A tryptophan on one helix of a MarR family protein from Arcanobacterium phocae offers its broad indole ring to a binding partner. A glutamine and a phenylalanine follow it along the helix, and nearby loops supply acidic and aliphatic side chains. This surface is the target, and the binder is a nanobody of 120 residues.

Target sequence: MLSPILIKKTPYCKQFIEVDNDCSTILWVLAQAELFSGGTAMERRELEHHVKKSTPTISRHIKHLAEEGWVEVVSQRPVTMRLSDEGMSRLGLR

Starting nanobody: QVQLQESGGGLVQPGGSLRLSCAASGFSFGIQLMSWVRQAPGEGREWVSSIFWNTGNTFYAKSVKGRFTIARDNVKNTLYLLMDSLKSDDTAVYYCAKLEYSGGKLTVSWGQGTQVTVSS

Computed backbone of the complex, before any changes:
Amino acid sequence: MLSPILIKKTPYCKQFIEVDNDCSTILWVLAQAELFSGGTAMERRELEHHVKKSTPTISRHIKHLAEEGWVEVVSQRPVTMRLSDEGMSRLGLR
Amino acid sequence: QVQLQESGGGLVQPGGSLRLSCAASGFSFGIQLMSWVRQAPGEGREWVSSIFWNTGNTFYAKSVKGRFTIARDNVKNTLYLLMDSLKSDDTAVYYCAKLEYSGGKLTVSWGQGTQVTVSS
């Protein structure tokens, strides 16, 4: 008897920029960095000051944002990221 | 639609204090991030501080943390930057900026800027 349920992953953050949540906060902060700071990549630790959630939670959000094509992880030690080119385009910044 | 008007700049001695104001007018529906951004002569723009409109969560550049305080008055729709322990490196035109998500995209509104000069 085969019954494994294949759970399709729905877009985690499809319209998150319009919702006040952790993912939208991350994108707003990264968009600000692109516009006002010359595109400097941001460390995860700095995002933790803005989102005020646990490190595992922030890491999960970053993973999902990267999988959805919003964010590019630039280095791992320390974890740093910026908006991807696709993320910039989706936000109307390009 | 959205208009931002800065005031409160001026000439001050090192170690002095100054309060900048940014009066916002116009109607806004979306999630908003209000920011102070500065630009010294011959240099690029430098982000200074931001505040989320609804939550009041604040963010500071490392260069100003502990010396500057961003605040907002929801009733007057006014953004403030309280600057203490000013240094010559803080000399710049200070701009108020508003990031707002509406109509499927982020938009930026800028004020005209206010000059801050720190000189002995």
């Amino acid at each position: 008897m085969l019954s494994p349920i294949l759970i399709k992953k729905t877009p985690y953050c499809k319209q998150f920029i319009e919702v006040d949540n952790d993912c939208s906060t991350i994108l707003w902060v990264l968009a600000q960095a692109e516009l006002f700071s010359g595109g400097t990549a941001m460390e995860r630790r700095e995002l933790e000051h803005h989102v005020k959630k646990s490190t595992p939670t922030i890491s999960r959000h970053i993973k999902h944002l990267a999988e959805e094509g919003w964010v590019e992880v630039v280095s791992q030690r320390p974890v740093t990221m910026r908006l991807s080119d696709e993320g910039m385009s989706r936000l109307g910044l390009r | 639609q959205v208009q931002l008007q800065e005031s409160g700049g001026g000439l001050v001695q090192p170690g002095g204090s100054l309060r900048l104001s940014c009066a916002a007018s116009g109607f806004s529906f979306g999630i908003q991030l209000m920011s102070w951004v500065r630009q010294a002569p011959g240099e690029g723009r430098e982000w200074v501080s931001s505040i989320f409109w609804n939550t009041g969560n604040t963010f500071y550049a490392k260069s100003v943390k502990g010396r500057f305080t961003i605040a907002r008055d929801n009733v007057k729709n006014t953004l403030y930057l309280l600057m203490d322990s000013l240094k010559s490196d803080d000399t710049a035109v200070y701009y108020c900026a508003k990031l707002e998500y509406s109509g499927g995209k982020l938009t930026v509104s800028w004020g005209q800027g206010t000059q801050v000069t720190v000189s002995s």

Every structure and every judgment of binding here is computed rather than measured. Residues are numbered sequentially along each chain, without an antibody numbering scheme.

In the starting model, the binder's Ile31 and Leu33 (CDR1), Phe52 (CDR2), and Leu99, Tyr101 and Leu106 (CDR3) gather around target Trp28. Framework residues Val37, Trp47 and Trp110 help enclose target Phe36. Each step mutates the baseline, meaning the best design so far.

## Step 1: Ser50Ala, Tyr101Leu and Lys105Arg

Ser50 in CDR2 hydrogen-bonds to target Gln32. In CDR3, Tyr101 rests against target Ile17, Glu18 and Trp28, while Lys105 grazes Leu91 and Gly92.

With the three mutations, predicted affinity declines from the baseline. The variant has no reliably modelled pose, so its contacts cannot be read. Loss of the serine hydroxyl or the tyrosine ring may contribute, but the effects cannot be separated.

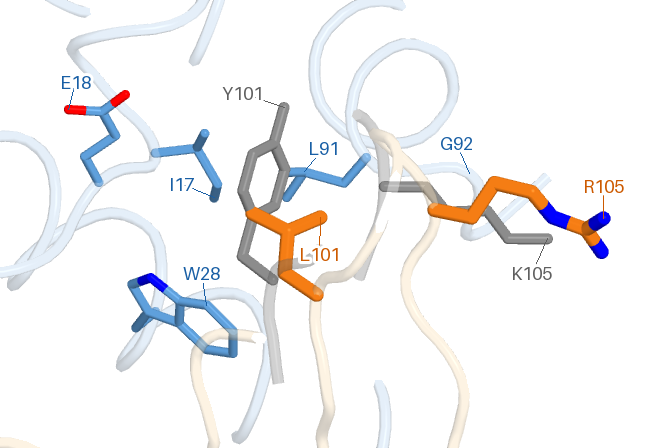
Tyr101Leu and Lys105Arg, with old side chains in gray, new ones in orange, and target Ile17, Glu18, Trp28, Leu91 and Gly92 in blue. Each close-up shows one of several predicted models, with close polar atoms joined by dashes; the discussion ignores those that don't recur across predictions.

## Step 2: Phe59Ser, Leu99Trp and Tyr101Asp

Phe59 in CDR2 meets target His50, and Leu99 lies along the target helix at Trp28, Gln32, Leu35 and Phe36. Tyr101 bridges Trp28 and the loop at Ile17 and Glu18.

This combination seems to hurt predicted binding, and the starting design remains the baseline. No dependable pose emerges. Removing two aromatic rings while adding bulk against the helix plausibly spoils the fit.

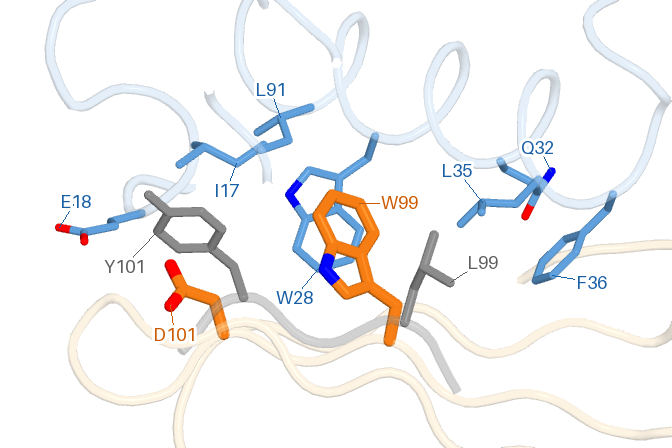
Leu99Trp and Tyr101Asp, with the variant laid onto the earlier pose, near target Ile17, Glu18, Trp28, Gln32, Leu35 and Phe36.

## Step 3: Gln32Ala, Asn54Arg and Thr55Asn

The binder's own Gln32, in CDR1, only brushes target Trp28. In CDR2, Asn54 has no consistent partner and Thr55 just reaches target Asp20.

Owing to these mutations, the modelled interaction is greatly reinforced, and all three enter the baseline. Asn55 now hydrogen-bonds to Asp20. Ala32 stays marginal to Trp28, and Arg54 skims target Glu18, Val19 and Asp20. The new bond is a likely contributor, perhaps helped by a positive charge near the acidic loop, although this step cannot apportion credit.

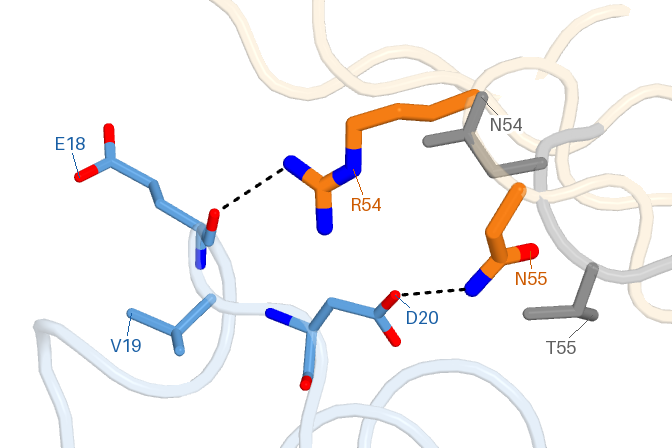
Asn54Arg and Thr55Asn beside target Glu18, Val19 and Asp20.

## Step 4: Asn55Ser

This mutation shortens the CDR2 side chain that hydrogen-bonds to target Asp20.

Predicted affinity falls far below the baseline. Ser55 scarcely reaches Asp20, and the pose shifts. Binder Trp47 loses its hydrogen bond to target Gln32 and its packing with Phe36, while binder Phe59 leaves target Thr25. Serine is apparently too short to maintain a bond that may help position the whole nanobody.

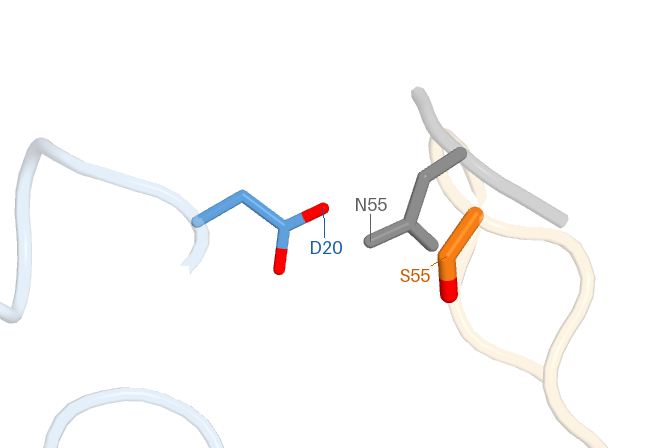
Asn55Ser beside target Asp20.

## Step 5: Phe59Asn

In the current baseline, the ring of binder Phe59 covers target Thr25, Val29 and His50.

Exchanging it for a small amide seems to hurt computed binding. Asn59 retains only His50. Elsewhere, binder Ser35 gains a hydrogen bond to target Gln32 and binder Leu99 gains contact with Ala31, but these appear not to repay the lost nonpolar packing. Phe59 stays.

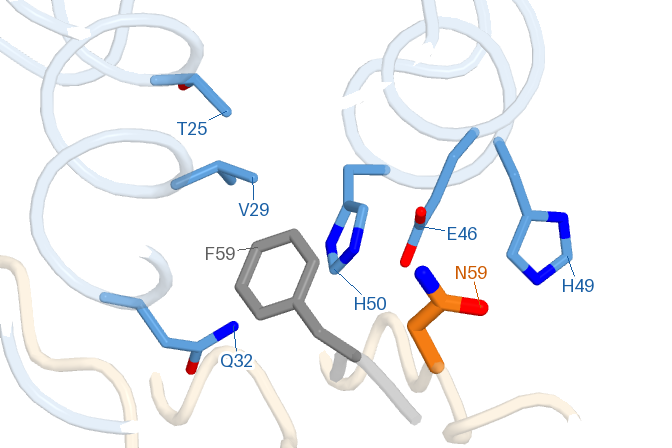
Phe59Asn among target Thr25, Val29, Gln32, Glu46, His49 and His50.

## Step 6: Leu33Glu, Tyr101Arg and Gly104Leu

Leu33 sits against target Trp28 and Gln32, and Tyr101 against Ile17, Glu18 and Trp28. Gly104 in CDR3 lightly touches target Arg90.

With these mutations, the predicted interaction is severely undermined, and the binder cannot be placed with confidence. Two new charges around Trp28 are a possible cause, as is lost backbone freedom at the glycine.

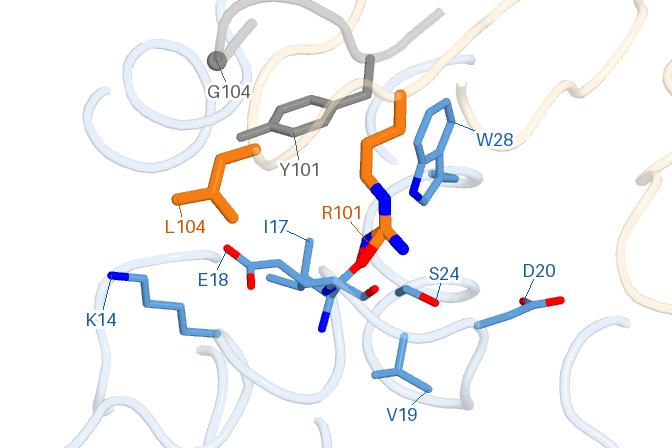
Tyr101Arg and Gly104Leu, with target residues including Ile17, Glu18, Asp20 and Trp28.

## Step 7: Asn55Phe

An aromatic ring replaces the binder amide that hydrogen-bonds to target Asp20.

Expected affinity declines from the baseline. Phe55 lies against target Val19 and Asp20, and binder Tyr101 gains contact with target Leu91. The added packing may explain why phenylalanine costs less than serine, but the ring cannot supply the hydrogen bond. Asn55 is retained.

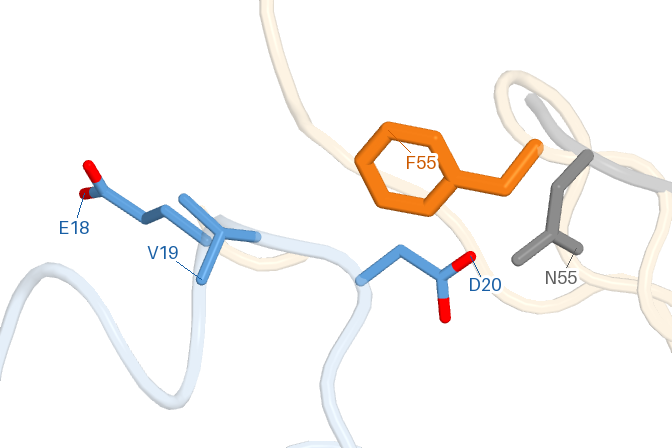
Asn55Phe beside target Glu18, Val19 and Asp20.

## Step 8: Phe52Leu

Phe52 in CDR2 rests on target Trp28, and the mutation substitutes a smaller, branched hydrocarbon.

The change seems to help predicted binding, and Leu52 joins the baseline. It still packs against Trp28, while binder Leu99 loses contact with target Gln32. These contacts do not explain the gain, though leucine may fit more easily beside the indole.

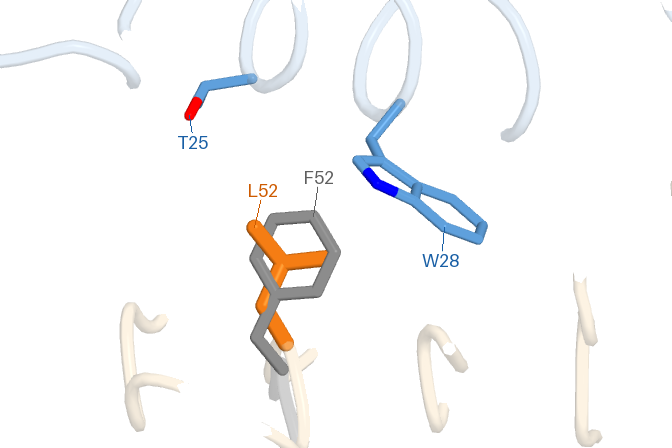
Phe52Leu beside target Thr25 and Trp28.

## Step 9: Leu106His

Leu106 in CDR3 nestles among target Ile17, Trp28, Leu91 and Leu93, and its backbone hydrogen-bonds to that of Leu91.

Because of this one mutation, the modelled interaction is badly undermined, and no trustworthy pose remains. The likely reason is that a polar imidazole suits this hydrophobic hollow poorly, giving up water without finding good partners in return.

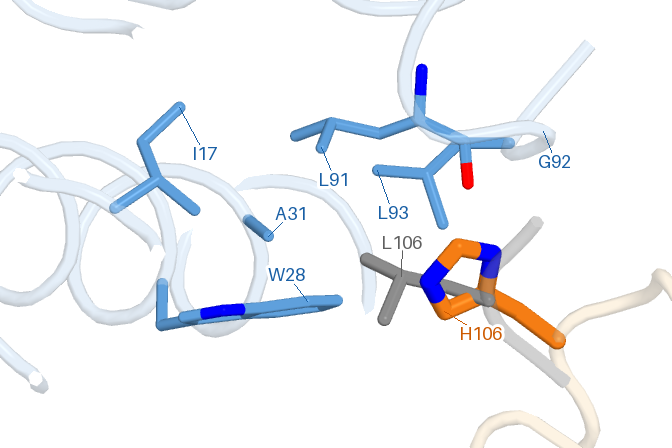
Leu106His among target Ile17, Trp28, Ala31, Leu91, Gly92 and Leu93.

## Step 10: Ile31Lys

Ile31 in CDR1 packs against target Glu18 and Trp28, so the mutation introduces a positive charge near an acid and an aromatic ring.

Predicted affinity drops steeply from the baseline. Lys31 forms no salt bridge with Glu18 and keeps only a glancing contact with Trp28. The compact, branched isoleucine probably provides packing that a flexible, well-solvated lysine cannot.

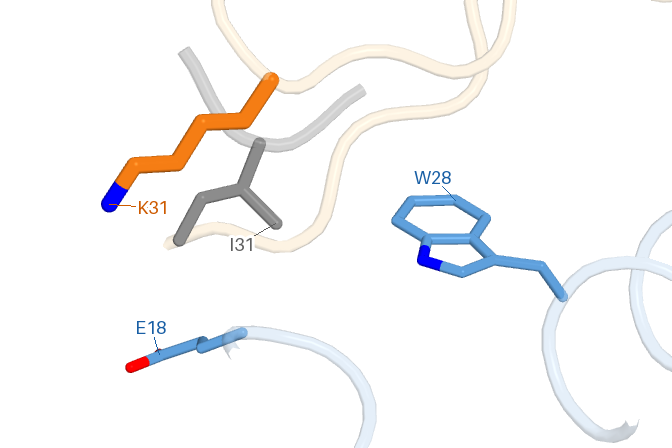
Ile31Lys beside target Glu18 and Trp28.

## Step 11: Ser35Tyr, Arg54Ser and Tyr101His

Ser35 in CDR1 adjoins target Phe36, and Arg54 grazes Glu18. Tyr101 spans target Ile17, Glu18 and Trp28.

Together the mutations seem to hurt computed binding greatly. The nanobody adopts a different pose, in which Tyr35 hydrogen-bonds to the backbone of target Leu91 and touches Leu93. His101 hydrogen-bonds to target Ser24 and packs with Ser24, Thr25 and Trp28, while Ser54 has no lasting contact. Tyrosine may be too large for the space beside Phe36, though any of the mutations could drive the rearrangement.

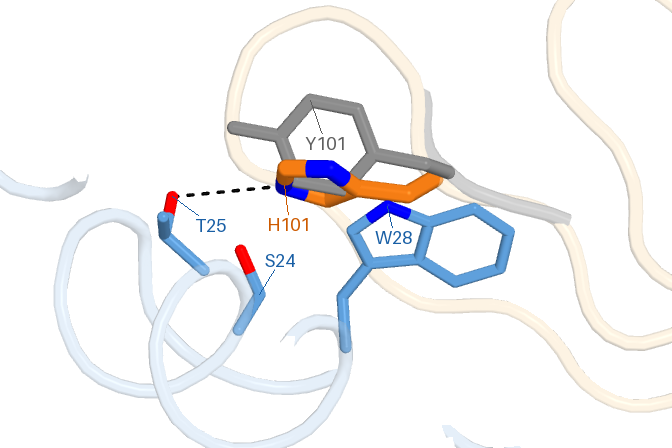
Tyr101His, with the old binder laid onto the new pose, near target Ser24, Thr25 and Trp28.

## Step 12: Ser35Phe, Asn55Gln and Leu106Phe

All three side chains grow. Ser35 touches target Phe36, Asn55 bonds to Asp20, and Leu106 fills the hollow of Ile17, Trp28, Leu91 and Leu93.

The mutations leave the predicted interaction greatly weakened. Phe35 still meets Phe36, but Gln55 loses the Asp20 bond, and Phe106 loses both Ile17 and the backbone bond to Leu91. The pose shifts, separating binder Leu33 from target Gln32 and binder Val37 from Phe36, and breaking the bond from binder Trp47 to Gln32. Binder Ile31 gains target Val19 and Asp20, and binder Asn57 bonds to the backbone of target His50. The combined bulk seems to displace contacts worth more than those it creates.

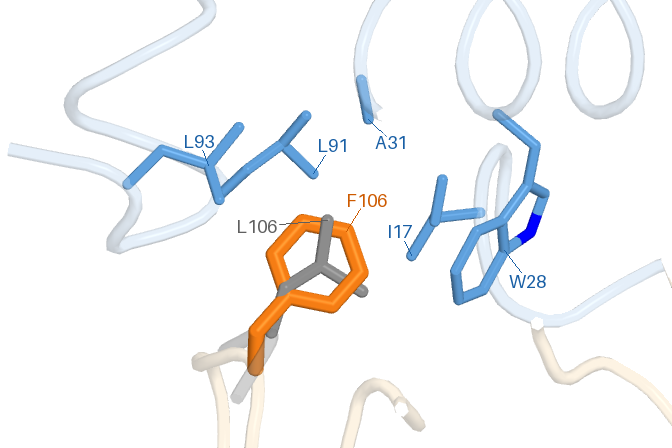
Leu106Phe among target Ile17, Trp28, Ala31, Leu91 and Leu93.

## Step 13: Leu52Glu

A carboxylate replaces the CDR2 leucine that lies against target Trp28.

Modelled affinity sinks far below the baseline. Glu52 hydrogen-bonds to target Thr25, but it gives up Trp28 and sits close to the like charge of target Asp20. Repulsion and lost packing probably outweigh the new bond.

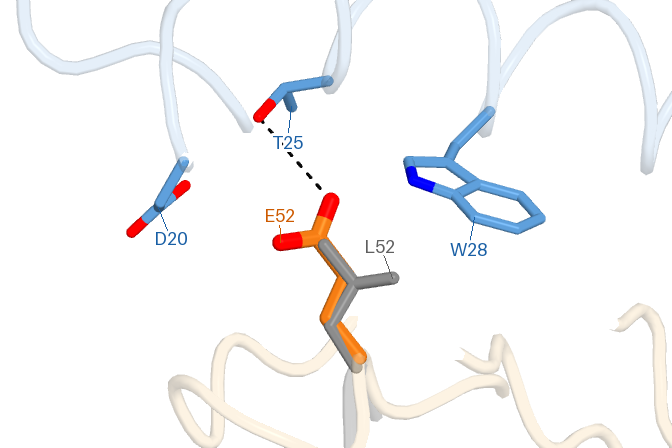
Leu52Glu near target Asp20, Thr25 and Trp28.

## Step 14: Ser35Phe, Ala97Asp and Tyr101Arg

Ser35 and the CDR3 residue Ala97 both border target Phe36, while Tyr101 covers Ile17, Glu18 and Trp28.

This set seems to do great harm to predicted binding, and the pose becomes too uncertain to interpret. Crowding and a buried charge beside Phe36 could be responsible, as could the loss of the tyrosine ring.

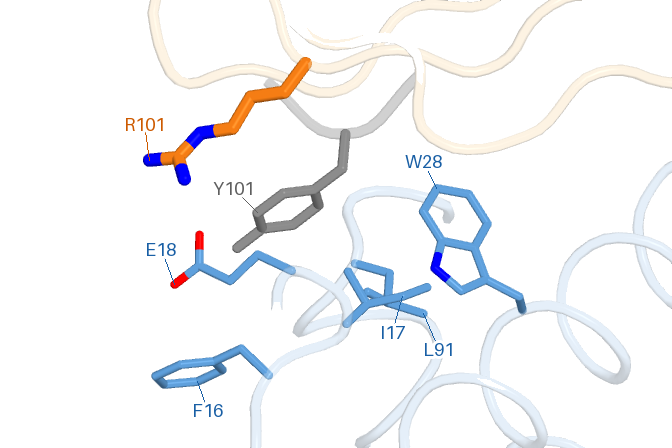
Tyr101Arg, with the variant laid onto the earlier pose, near target Phe16, Ile17, Glu18, Trp28 and Leu91.

## Step 15: Asn55Asp, Asn57Ser and Tyr101Leu

Asn55 packs with and hydrogen-bonds to target Asp20, and its CDR2 neighbor Asn57 brushes Thr25. Tyr101 again starts against target Ile17, Glu18 and Trp28.

Through these mutations, the computed interaction is heavily undermined. In a different pose, Asp55 has no steady partner, Ser57 grazes target Phe36, and Leu101 meets Ser24 and Trp28. Turning a hydrogen-bond donor into an acid would be expected to repel Asp20, but that mutation is not isolated here.

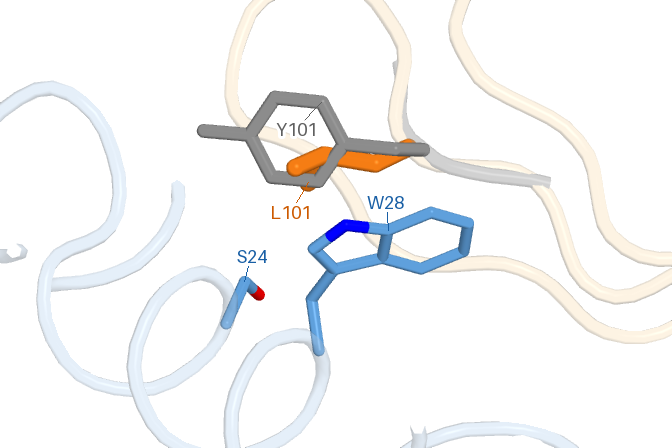
Tyr101Leu, with the old binder laid onto the new pose, near target Ser24 and Trp28.

## Step 16: Asn55Ser, Phe59Tyr and Gly104Glu

Asn55 holds target Asp20, Phe59 covers Thr25, Val29 and His50, and Gly104 just reaches Arg90.

Predicted affinity declines sharply from the baseline, and the model settles on no credible pose. Asn55Ser was very costly on its own and may be explanation enough, leaving the effects of the other two mutations unknown.

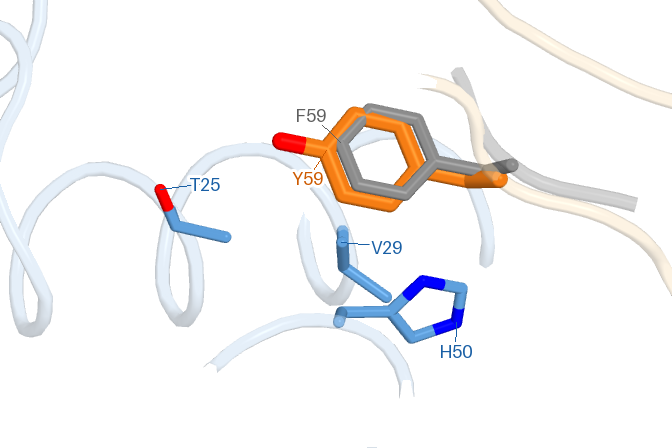
Phe59Tyr beside target Thr25, Val29 and His50.

## The design and the site

The best design overall is the baseline established in step 8. It carries Gln32Ala, Phe52Leu, Asn54Arg and Thr55Asn, and is predicted to bind far better than the starting nanobody.

Final sequence: QVQLQESGGGLVQPGGSLRLSCAASGFSFGIALMSWVRQAPGEGREWVSSILWRNGNTFYAKSVKGRFTIARDNVKNTLYLLMDSLKSDDTAVYYCAKLEYSGGKLTVSWGQGTQVTVSS

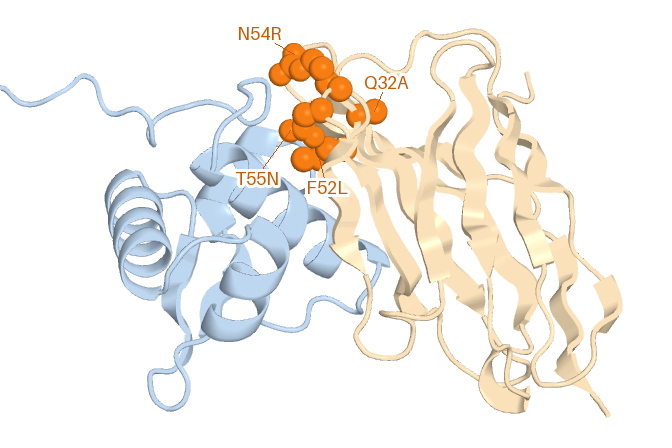
The whole final complex, with the target in pale blue, the binder in pale orange, and side chains that differ from the start as orange spheres.

The predictions favor a largely nonpolar collar around target Trp28, formed by binder Ile31, Leu33, Leu52, Leu99, Tyr101 and Leu106. Single mutations support branched aliphatic side chains at positions 31, 52 and 106, where the charged or polar replacements tried are all very costly. At 52, leucine also outperforms phenylalanine. Tyrosine is the prudent choice at 101: every variant lacking it fares worse, although each carries other mutations too.

Beside this collar, the models favor asparagine at binder position 55, whose neutral amide seems to have the reach needed to hydrogen-bond to target Asp20. They also favor phenylalanine at 59, spread over target Thr25, Val29 and His50. Target Phe36 sits among binder Val37, Trp47, Val108 and Trp110 and the small Ser35 and Ala97, though the case for keeping those two small rests only on combined mutations.

The changes to avoid, on these predictions, are charge in the Trp28 collar, an acid near target Asp20, loss of the Asn55 hydrogen bond, and added bulk that moves the nanobody from its pose, even when the move brings new contacts.